# Designing an antibody Fv against a Micrococcaceae glutaredoxin family protein

The target, a glutaredoxin family protein from Micrococcaceae (possibly one domain of it): MSSVQTPREIKLLVRSGCHLCLAAAKTLDEVTSRLGYTWQSVDIDEDPELLAQHSEEVPVLLVDGRVRDFWVIDAQRLESLLAG

The starting Fv, with heavy and light chains each numbered sequentially: VH: EVQLQESGPSLVKPSQTLSLTCSVTGDPSLVGALSWIRKFPGNKLEYMGYIAKDGGTNYHPSLKSRISITRDTSKNQHYLQLSSVTTEDTATYYCANLPFDYWGEGTLVTVSA VL: DIVLTQSPATLSVTPGDSVSLSCRASQSVLFFLHWYQQKSHESPRLLIKYAMSLESGIPSRFSGSGSGTDFTLSINSVETEDFGMYFCQQDKRLPYTFGGGTKLEIK

Predicted structure:
Amino acid sequence: MSSVQTPREIKLLVRSGCHLCLAAAKTLDEVTSRLGYTWQSVDIDEDPELLAQHSEEVPVLLVDGRVRDFWVIDAQRLESLLAG
Amino acid sequence: EVQLQESGPSLVKPSQTLSLTCSVTGDPSLVGALSWIRKFPGNKLEYMGYIAKDGGTNYHPSLKSRISITRDTSKNQHYLQLSSVTTEDTATYYCANLPFDYWGEGTLVTVSA
Amino acid sequence: DIVLTQSPATLSVTPGDSVSLSCRASQSVLFFLHWYQQKSHESPRLLIKYAMSLESGIPSRFSGSGSGTDFTLSINSVETEDFGMYFCQQDKRLPYTFGGGTKLEIK
């Protein structure tokens, strides 16, 4: 009997000039690959509403539409969130 | 260690459905989402789509009406189906992990009358 | 679709030369640009992730730079095993796309 994981929407808000965003993307790659999820980047410079809300906070981790982490993404916290 | 290996027919006639299998051996937990990529004559690479472990798929828009990517978790196998093929679908087909860090050996599929 | 344009199409060099390969994106991909090597009769091999991060096991003579629309793969002192095809690939935006490749060949 196989298990089917619940689909999750995982997004990382990023922008040009964001020195922490590369490390965050690598963390997302490591955690989501182990758990079988995918994620998408969102360039906030292309979205005025997101830019107004998040310009000083990138990178921002959204899971299922909710902010869960920012700046330095904690791998263990992300893993726990996605496993639970 | 994980190994990916494509299998299926090497010759398919126009208008038929191309069907390929990607078998995952070794440690399948190292494969998150499984992608299909093809390389045309002339060395052009095209991302075709992926299937994640949660069953979610993404397909290249130019292929969306003809492509299906599925999997059988009990066999550690993933499948590509591409319907209504033409000679323009002649290519080497690869399965790969997403984010494309592990690739299969590739299998050449020729579409010819 | 984001078009990645690689230049030159072919680069002929002698072992020991240092080279740079160009990849230009039709719109910004930020740092979401990756580099692959494919030798004859082999599958593509990931060299550099996120413009500049060298993958484990890849020799330090390879390096990457750039962001936005202009990216460079550099090989310091080319060795005979480096000849083959090089592709860039973006994953900032679906559908993911590859460049047309640069063939690095012996002069």

All structures and binding outcomes here are computed predictions, not measurements.

## Variant 1

Taking the starting Fv as the template, classify predicted binding as increased, decreased or unchanged after L to S at heavy position 98 and S to D at light position 53.

Result: Increased, and this variant becomes the template. In CDR-L2, light S53 only grazes target L22 and K26, whereas D53 forms a salt bridge with K26. Heavy 98, in CDR-H3, stays marginal. Elsewhere, heavy D54 gains a hydrogen bond to the target R8 backbone, and light F32 leaves target V14. The new charge pair is a plausible cause, though neither mutation is tested alone.

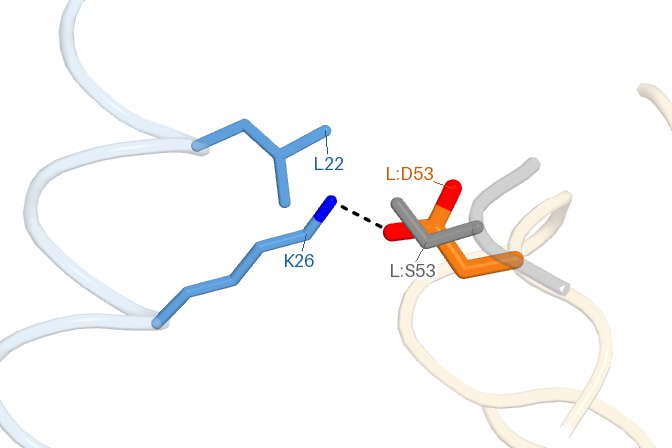
Light S to D at position 53 near target L22 and K26, with the old side chain gray, the new one orange and target residues blue. Only one of the repeated predictions is pictured each time, with dashes for its possible hydrogen bonds; the discussion ignores those that don't recur across predictions.

## Variant 2

With A to T at heavy position 33, is the Fv predicted to bind more or less avidly than the template?

Result: Less avidly, so the template stays. Heavy A33, in CDR-H1, just brushes target G36 and T38. Threonine packs against T38, but heavy Y50 loses its packing and hydrogen bond there, and heavy D54 loses its bond to target R8. The branched side chain probably crowds out a more useful neighbour.

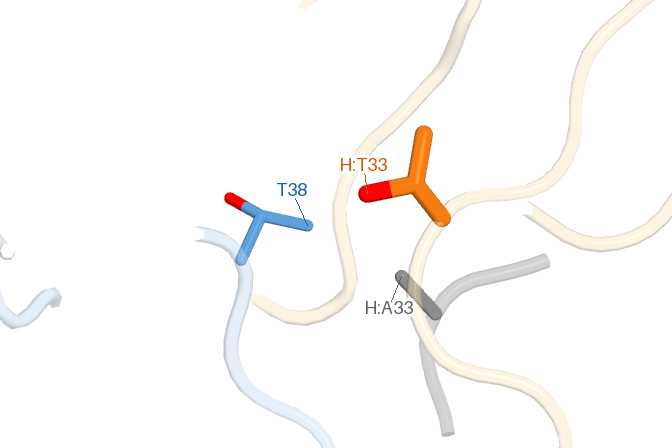
Heavy A to T at position 33, beside target T38.

## Variant 3

Do S to G at heavy position 29 and L to R at light position 30 bring about stronger predicted binding?

Result: No, predicted binding weakens sharply, and both are dropped. The variant cannot be placed reliably on the target. In the template, light L30 of CDR-L1 rests against target V14, R15, S16 and D43, while heavy S29 hardly reaches target R34. A long, charged arginine may fit the leucine's site poorly, but glycine could also loosen CDR-H1.

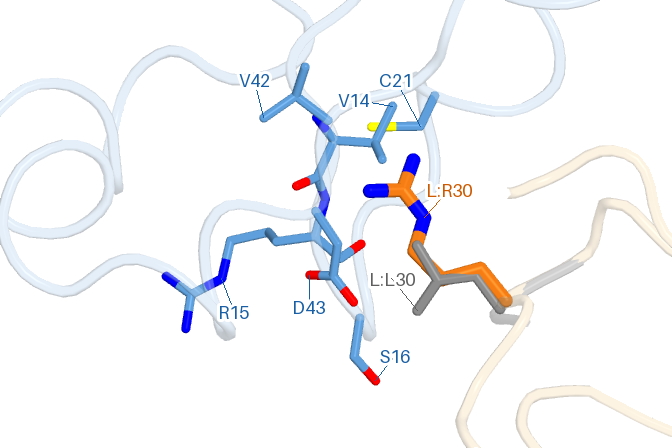
Light L to R at position 30, overlaid on the template's pose, with target V14, R15, S16 and D43.

## Variant 4

What is the likely effect of P to T at heavy position 28 and V to I at light position 29?

Result: Likely no real change, and the template is kept. Neither position, in CDR-H1 and CDR-L1 respectively, holds a steady target contact before or after, which probably explains the tolerance. Light L30 slips off target D43 at no evident cost.

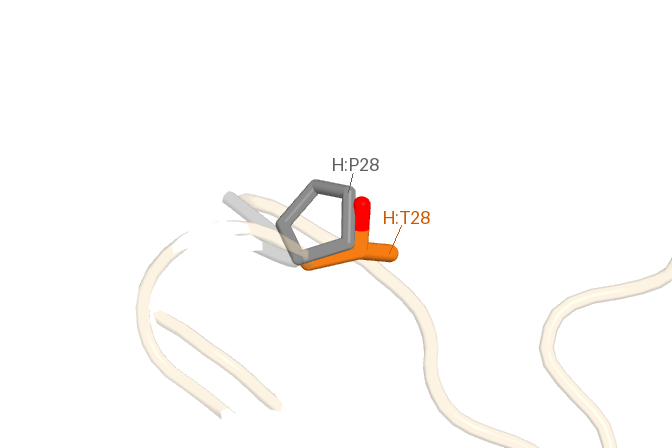
Heavy P to T at position 28, with no target residue close enough to draw.

## Variant 5

Would K to I at heavy position 53 and G to D at heavy position 55 help or hurt the predicted interaction?

Result: Help, and this is the new template. In CDR-H2, heavy I53 keeps the lysine's backbone hydrogen bond and packing with target G36, and adds packing against target Y37. Heavy 55 makes no lasting contact either way, and heavy Y50 loses a hydrogen bond to target T38. A nonpolar side chain against the tyrosine may explain the gain, although D55 could contribute indirectly.

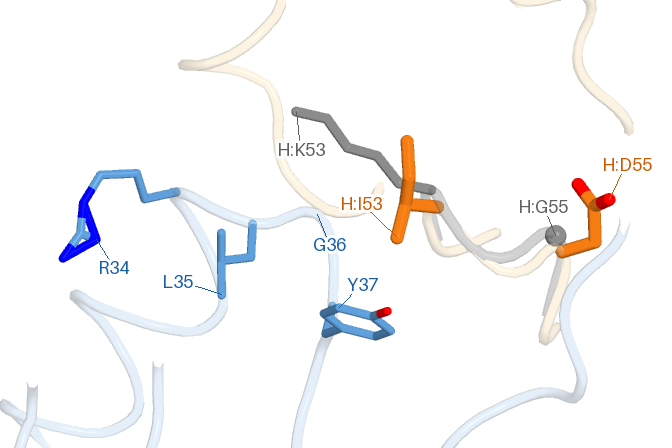
Heavy K to I at position 53 and G to D at position 55, near target R34, L35, G36 and Y37.

## Variant 6

Classify the predicted effect on binding of F to L at light position 32: increased, decreased or unchanged?

Result: Greatly decreased, so F32 stays. This CDR-L1 phenylalanine packs against target W39 and S41. Leucine loses W39 and scarcely reaches S41, and light Y50 also stops packing against target D29. Hydrophobicity alone seems insufficient here, with the reach and flat face of the ring probably needed to meet the tryptophan.

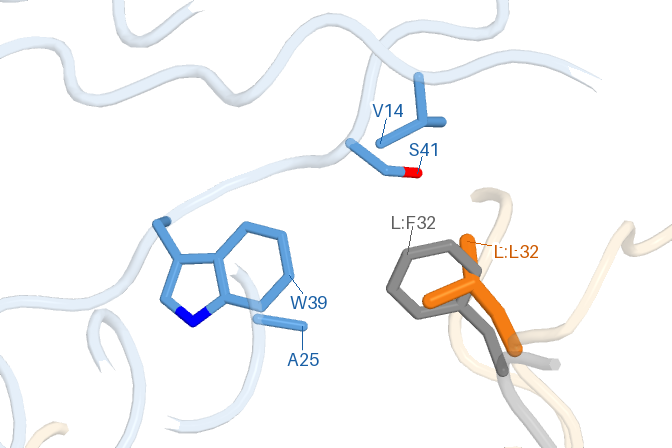
Light F to L at position 32, with target V14, A25, W39 and S41.

## Variant 7

Is a variant with I to L at heavy position 53 and L to P at light position 30 expected to bind more or less avidly?

Result: Far less avidly in the prediction, and the template stands. No dependable pose emerges. Heavy 53 remains nonpolar, though its fit against target G36 and Y37 may change. Proline is the likelier culprit, since it shortens the side chain lying across target V14 to S16 and constrains the CDR-L1 backbone, but the pairing leaves this unproven.

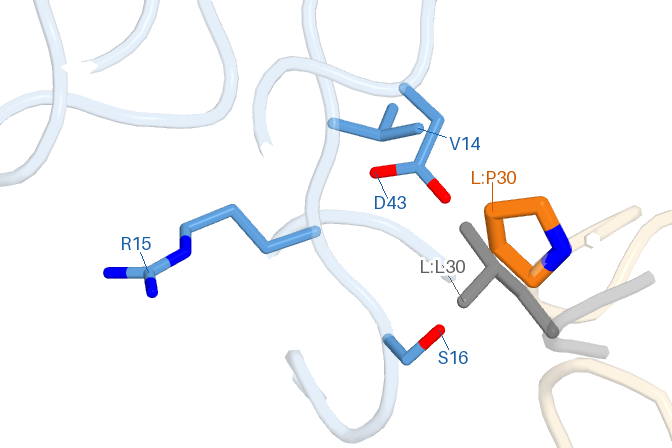
Light L to P at position 30, with target V14, R15, S16 and D43.

## Variant 8

Does combining G to A at heavy position 32 with F to L at light position 32 strengthen predicted binding?

Result: No, predicted binding falls steeply, and neither is kept. The model finds no convincing placement. The light mutation is already very damaging alone, so it could account for the loss. Heavy G32 lies near target S33 and G36, where a methyl group might be awkward, but its own effect cannot be separated.

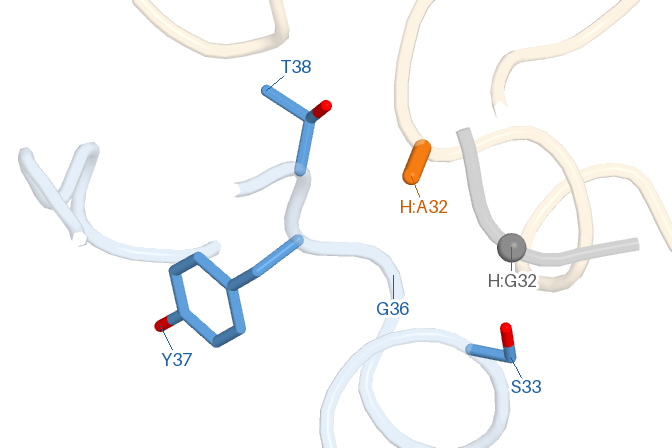
Heavy G to A at position 32, with target S33, G36, Y37 and T38.

## Variant 9

What are K to H at light position 49 and K to Y at light position 92 likely to do?

Result: Likely a large loss in binding, leaving the template as it is. The pose becomes uncertain. In the template, framework residue light K49 forms a salt bridge with target D29. Light K92, in CDR-L3, pairs with target D43 and E46 and hydrogen-bonds to target S41 through the backbone. Neither tyrosine nor a mostly neutral histidine replaces a positive charge, so lost charge pairing at either site or both is a reasonable explanation.

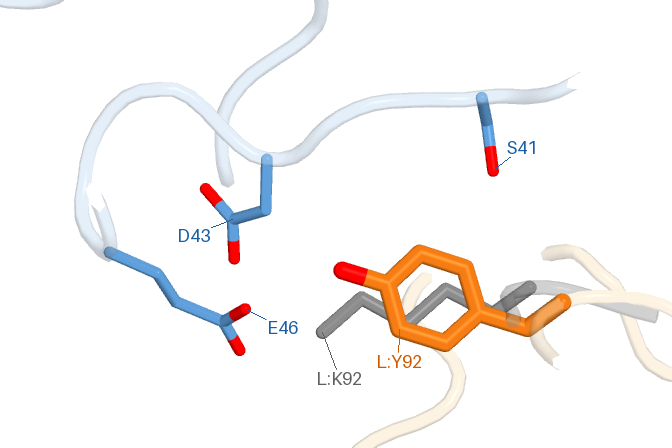
Light K to Y at position 92, with target S41, D43 and E46.

## Variant 10

Would V to N at heavy position 31 and Y to W at light position 50 help or hurt in the model?

Result: Neither, really, so the template is retained. Light W50, in CDR-L2, covers the same target helix residues as tyrosine (L22, A25, K26 and D29) but lacks its hydrogen bond to D29. Heavy 31 gives up a faint touch on target S33, and heavy Y50 regains its bond to target T38. Aromatic coverage at light 50 appears to matter more than the hydroxyl.

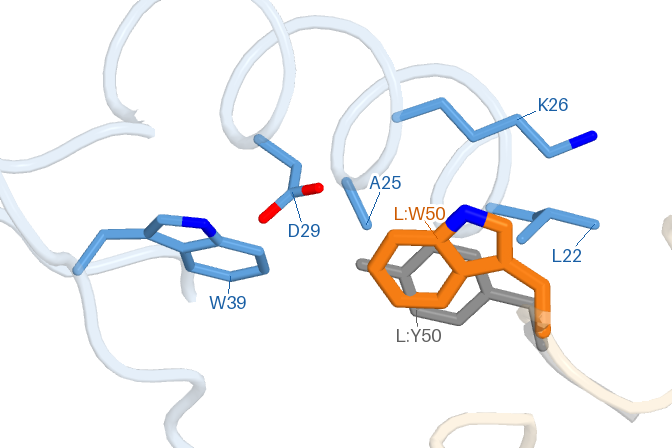
Light Y to W at position 50, with target L22, A25, K26, D29 and W39.

## Variant 11

Classify predicted binding as increased, decreased or unchanged after Y to E at light position 50 and L to F at light position 94.

Result: Sharply decreased, and both are discarded. There is no trustworthy pose to inspect. Glutamate removes the ring from the target helix and would put a negative charge near target D29, which could repel it. Light L94, in CDR-L3, packs against target Q40, and a bulkier phenylalanine there may add to the damage.

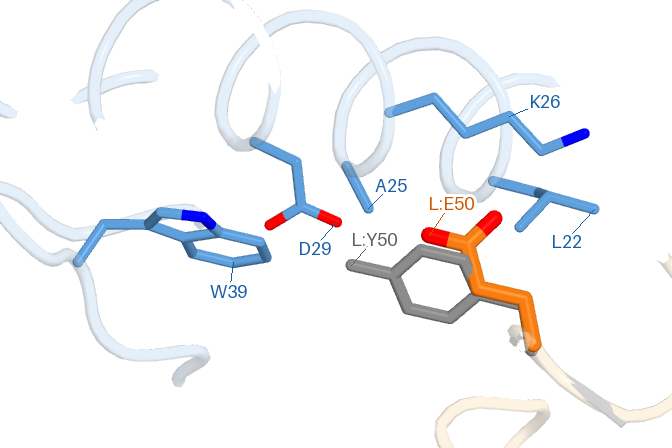
Light Y to E at position 50, overlaid on the template's pose, with target L22, A25, K26, D29 and W39.

## Variant 12

Does the model have the Fv binding more or less avidly with A to T at heavy position 52?

Result: More avidly by prediction, and this variant becomes the template. Heavy A52, in CDR-H2, only skims target G36 and Y37, while threonine packs against Y37. Backbone hydrogen bonds also appear between heavy A33 and target Y37, and between heavy S29 and target R34, which now pack together too. The larger side chain seems to fill a gap and settle CDR-H1 against the target.

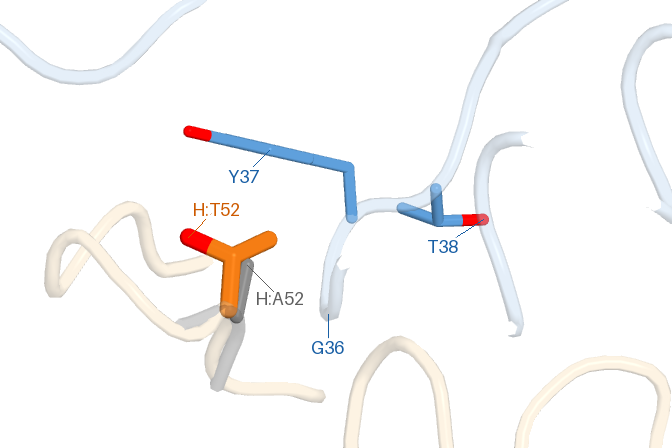
Heavy A to T at position 52, with target G36, Y37 and T38.

## Variant 13

Does D to K at heavy position 54 bring about stronger predicted binding?

Result: No, predicted binding is much weaker, so D54 remains. This CDR-H2 aspartate packs against target P7 and Y37 and hydrogen-bonds to the target R8 backbone. Lysine keeps only Y37, and the backbone bonds from heavy S29 and A33 disappear. A short carboxylate can accept a bond from a backbone NH, which lysine's amine cannot, so the mutation probably removes an anchor.

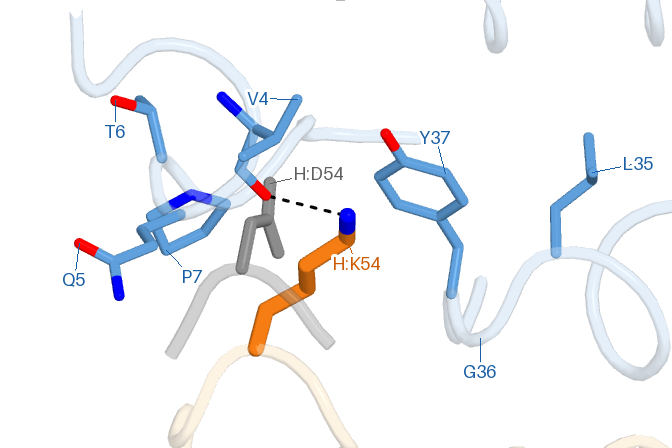
Heavy D to K at position 54, with target Q5, T6, P7 and Y37.

## Variant 14

What is the likely effect of L to I at light position 30 and Y to I at light position 50?

Result: Likely a loss in binding, and the template is unchanged. Light I30 keeps target R15 and D43 but loses V14 and S16. Light I50 keeps target L22 and K26 but loses A25 and D29. The salt bridge from light K49 to target D29 also goes, as does heavy S29's hold on target R34. Isoleucine branches near the backbone and seems to cover less at both sites, though each one's share is unknown.

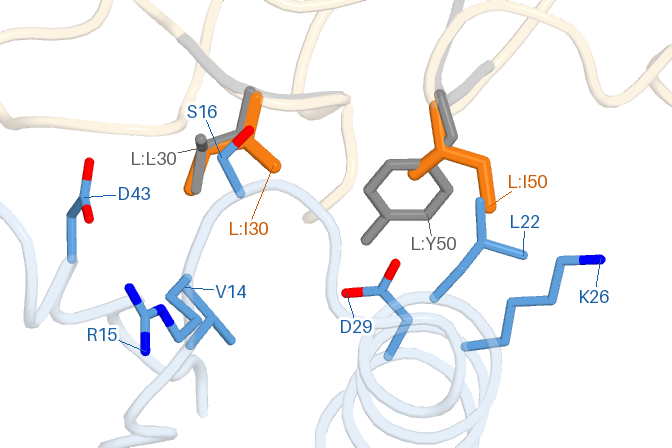
Light L to I at position 30 and Y to I at position 50, with target V14, R15, S16, L22, K26, D29 and D43.

## Variant 15

Would T to G at heavy position 52 be expected to help or hurt the interaction?

Result: Hurt, and badly, so T52 is kept. Glycine has no side chain to press against target Y37. The backbone bonds from heavy S29 to target R34 and from heavy G32 to target S33 vanish, and new packing of heavy I53 against target Q5 does not compensate. Together with the alanine comparison, this suggests that filling this space supports the neighbouring loop.

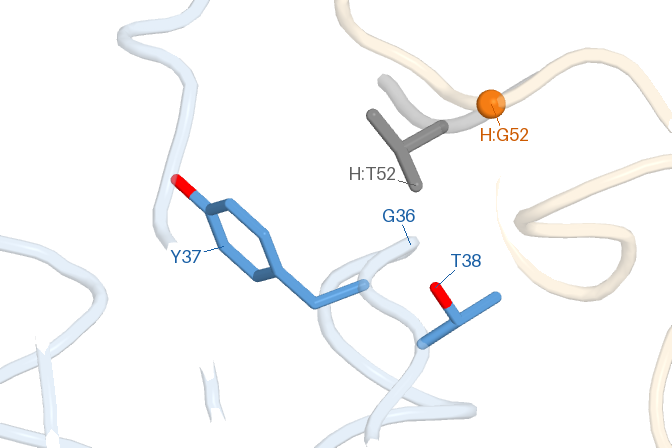
Heavy T to G at position 52, with target G36, Y37 and T38.

## Variant 16

Classify the predicted effect on binding of R to L at light position 93 and L to M at light position 94: increased, decreased or unchanged?

Result: Essentially unchanged, and the template stays. Light 93 loses its salt bridge with target E46, and light M94 only brushes target Q40. Heavy S29 loses its backbone bond, while light F32 regains target V14. The contacts do not fully explain the tie, but the R93 bridge appears dispensable, perhaps because light K92 also pairs with E46.

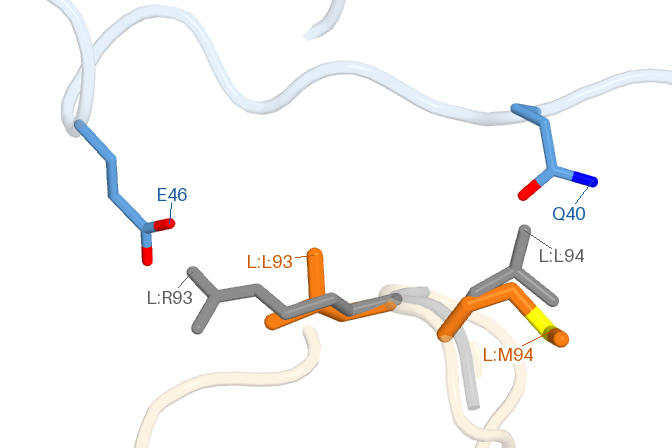
Light R to L at position 93 and L to M at position 94, with target Q40 and E46.

## Variant 17

With M to S at light position 52 and D to E at light position 53, is predicted binding more or less avid?

Result: About equally avid, so neither is carried forward. Light 52 has no stable target contact in either design. Light E53 preserves the salt bridge with target K26 and adds packing against target L22. The negative charge seems to count for more than side chain length.

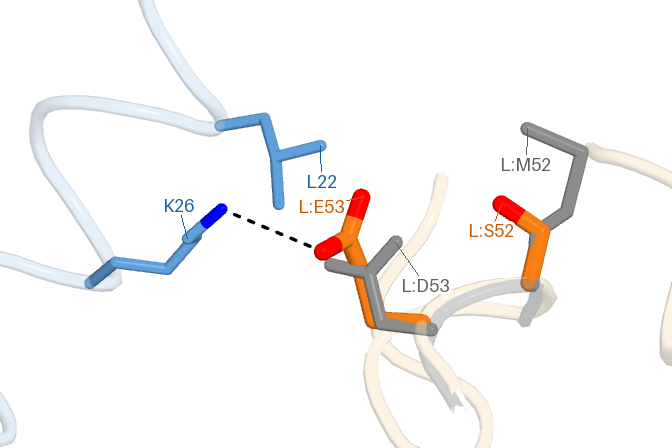
Light M to S at position 52 and D to E at position 53, with target L22 and K26.

## Variant 18

Do F to R at light position 32 and L to I at light position 94 bring about stronger predicted binding?

Result: No, predicted binding drops greatly, and both are dropped. Light R32 still meets target W39 and gains a salt bridge with target D29, but loses target S41. Light I94 hardly reaches target Q40, and the backbone bonds from heavy S29 and A33 are lost. Since weaker Q40 contact is tolerated in variant 16, the missing phenylalanine is the likelier cause.

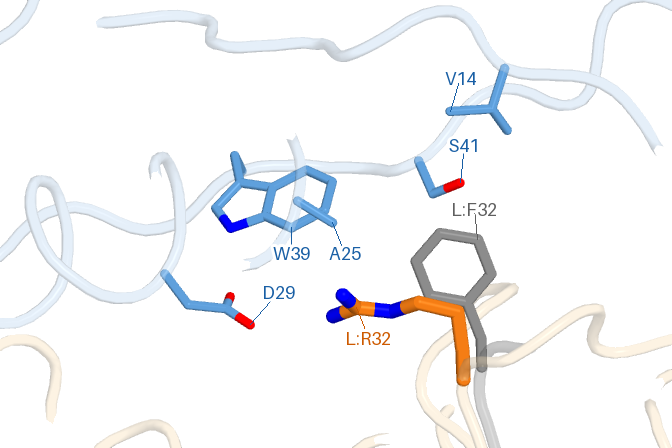
Light F to R at position 32, with target V14, A25, D29, W39 and S41.

## The final design

The best design overall is variant 12: VH: EVQLQESGPSLVKPSQTLSLTCSVTGDPSLVGALSWIRKFPGNKLEYMGYITIDDGTNYHPSLKSRISITRDTSKNQHYLQLSSVTTEDTATYYCANSPFDYWGEGTLVTVSA VL: DIVLTQSPATLSVTPGDSVSLSCRASQSVLFFLHWYQQKSHESPRLLIKYAMDLESGIPSRFSGSGSGTDFTLSINSVETEDFGMYFCQQDKRLPYTFGGGTKLEIK

It carries A to T at heavy position 52, K to I at heavy 53, G to D at heavy 55, L to S at heavy 98 and S to D at light 53. It is predicted to bind far better than the starting Fv, with a confidently modelled interface.

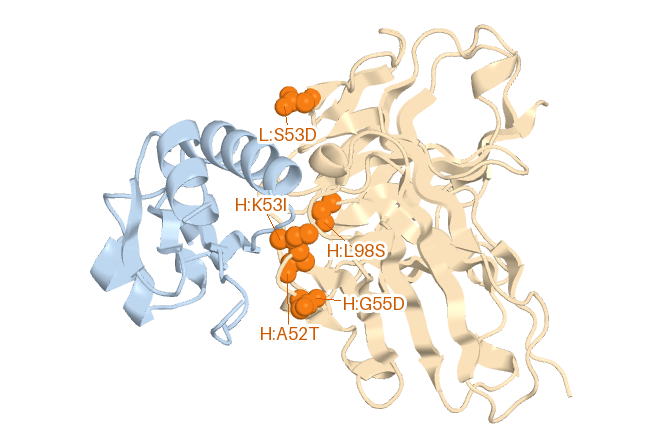
The final complex, with the target pale blue, the binder pale orange and side chains that differ from the start as orange spheres.

## What this target wants

On the heavy chain, the predictions favor a close fit along target S33 to T38, supported by backbone hydrogen bonds. Threonine at 52 and isoleucine at 53 pack against target Y37, aspartate at 54 reaches the target R8 backbone, and a small alanine at 33 leaves room for heavy Y50.

On the light chain, they favor phenylalanine at 32 against target W39 and a large aromatic at 50 across the helix from target L22 to D29. They also favor an acid at light 53 facing target K26, leucine at light 30 against target V14 to S16, and lysines at light 49 and 92 facing target D29, D43 and E46. Apart from light 32, these preferences rest on paired mutations and are less certain.

The clearest changes to avoid are threonine at heavy 33, glycine at heavy 52, lysine at heavy 54 and leucine at light 32. Heavy 28 and 31 and light 29, 52 and 93 appear more forgiving.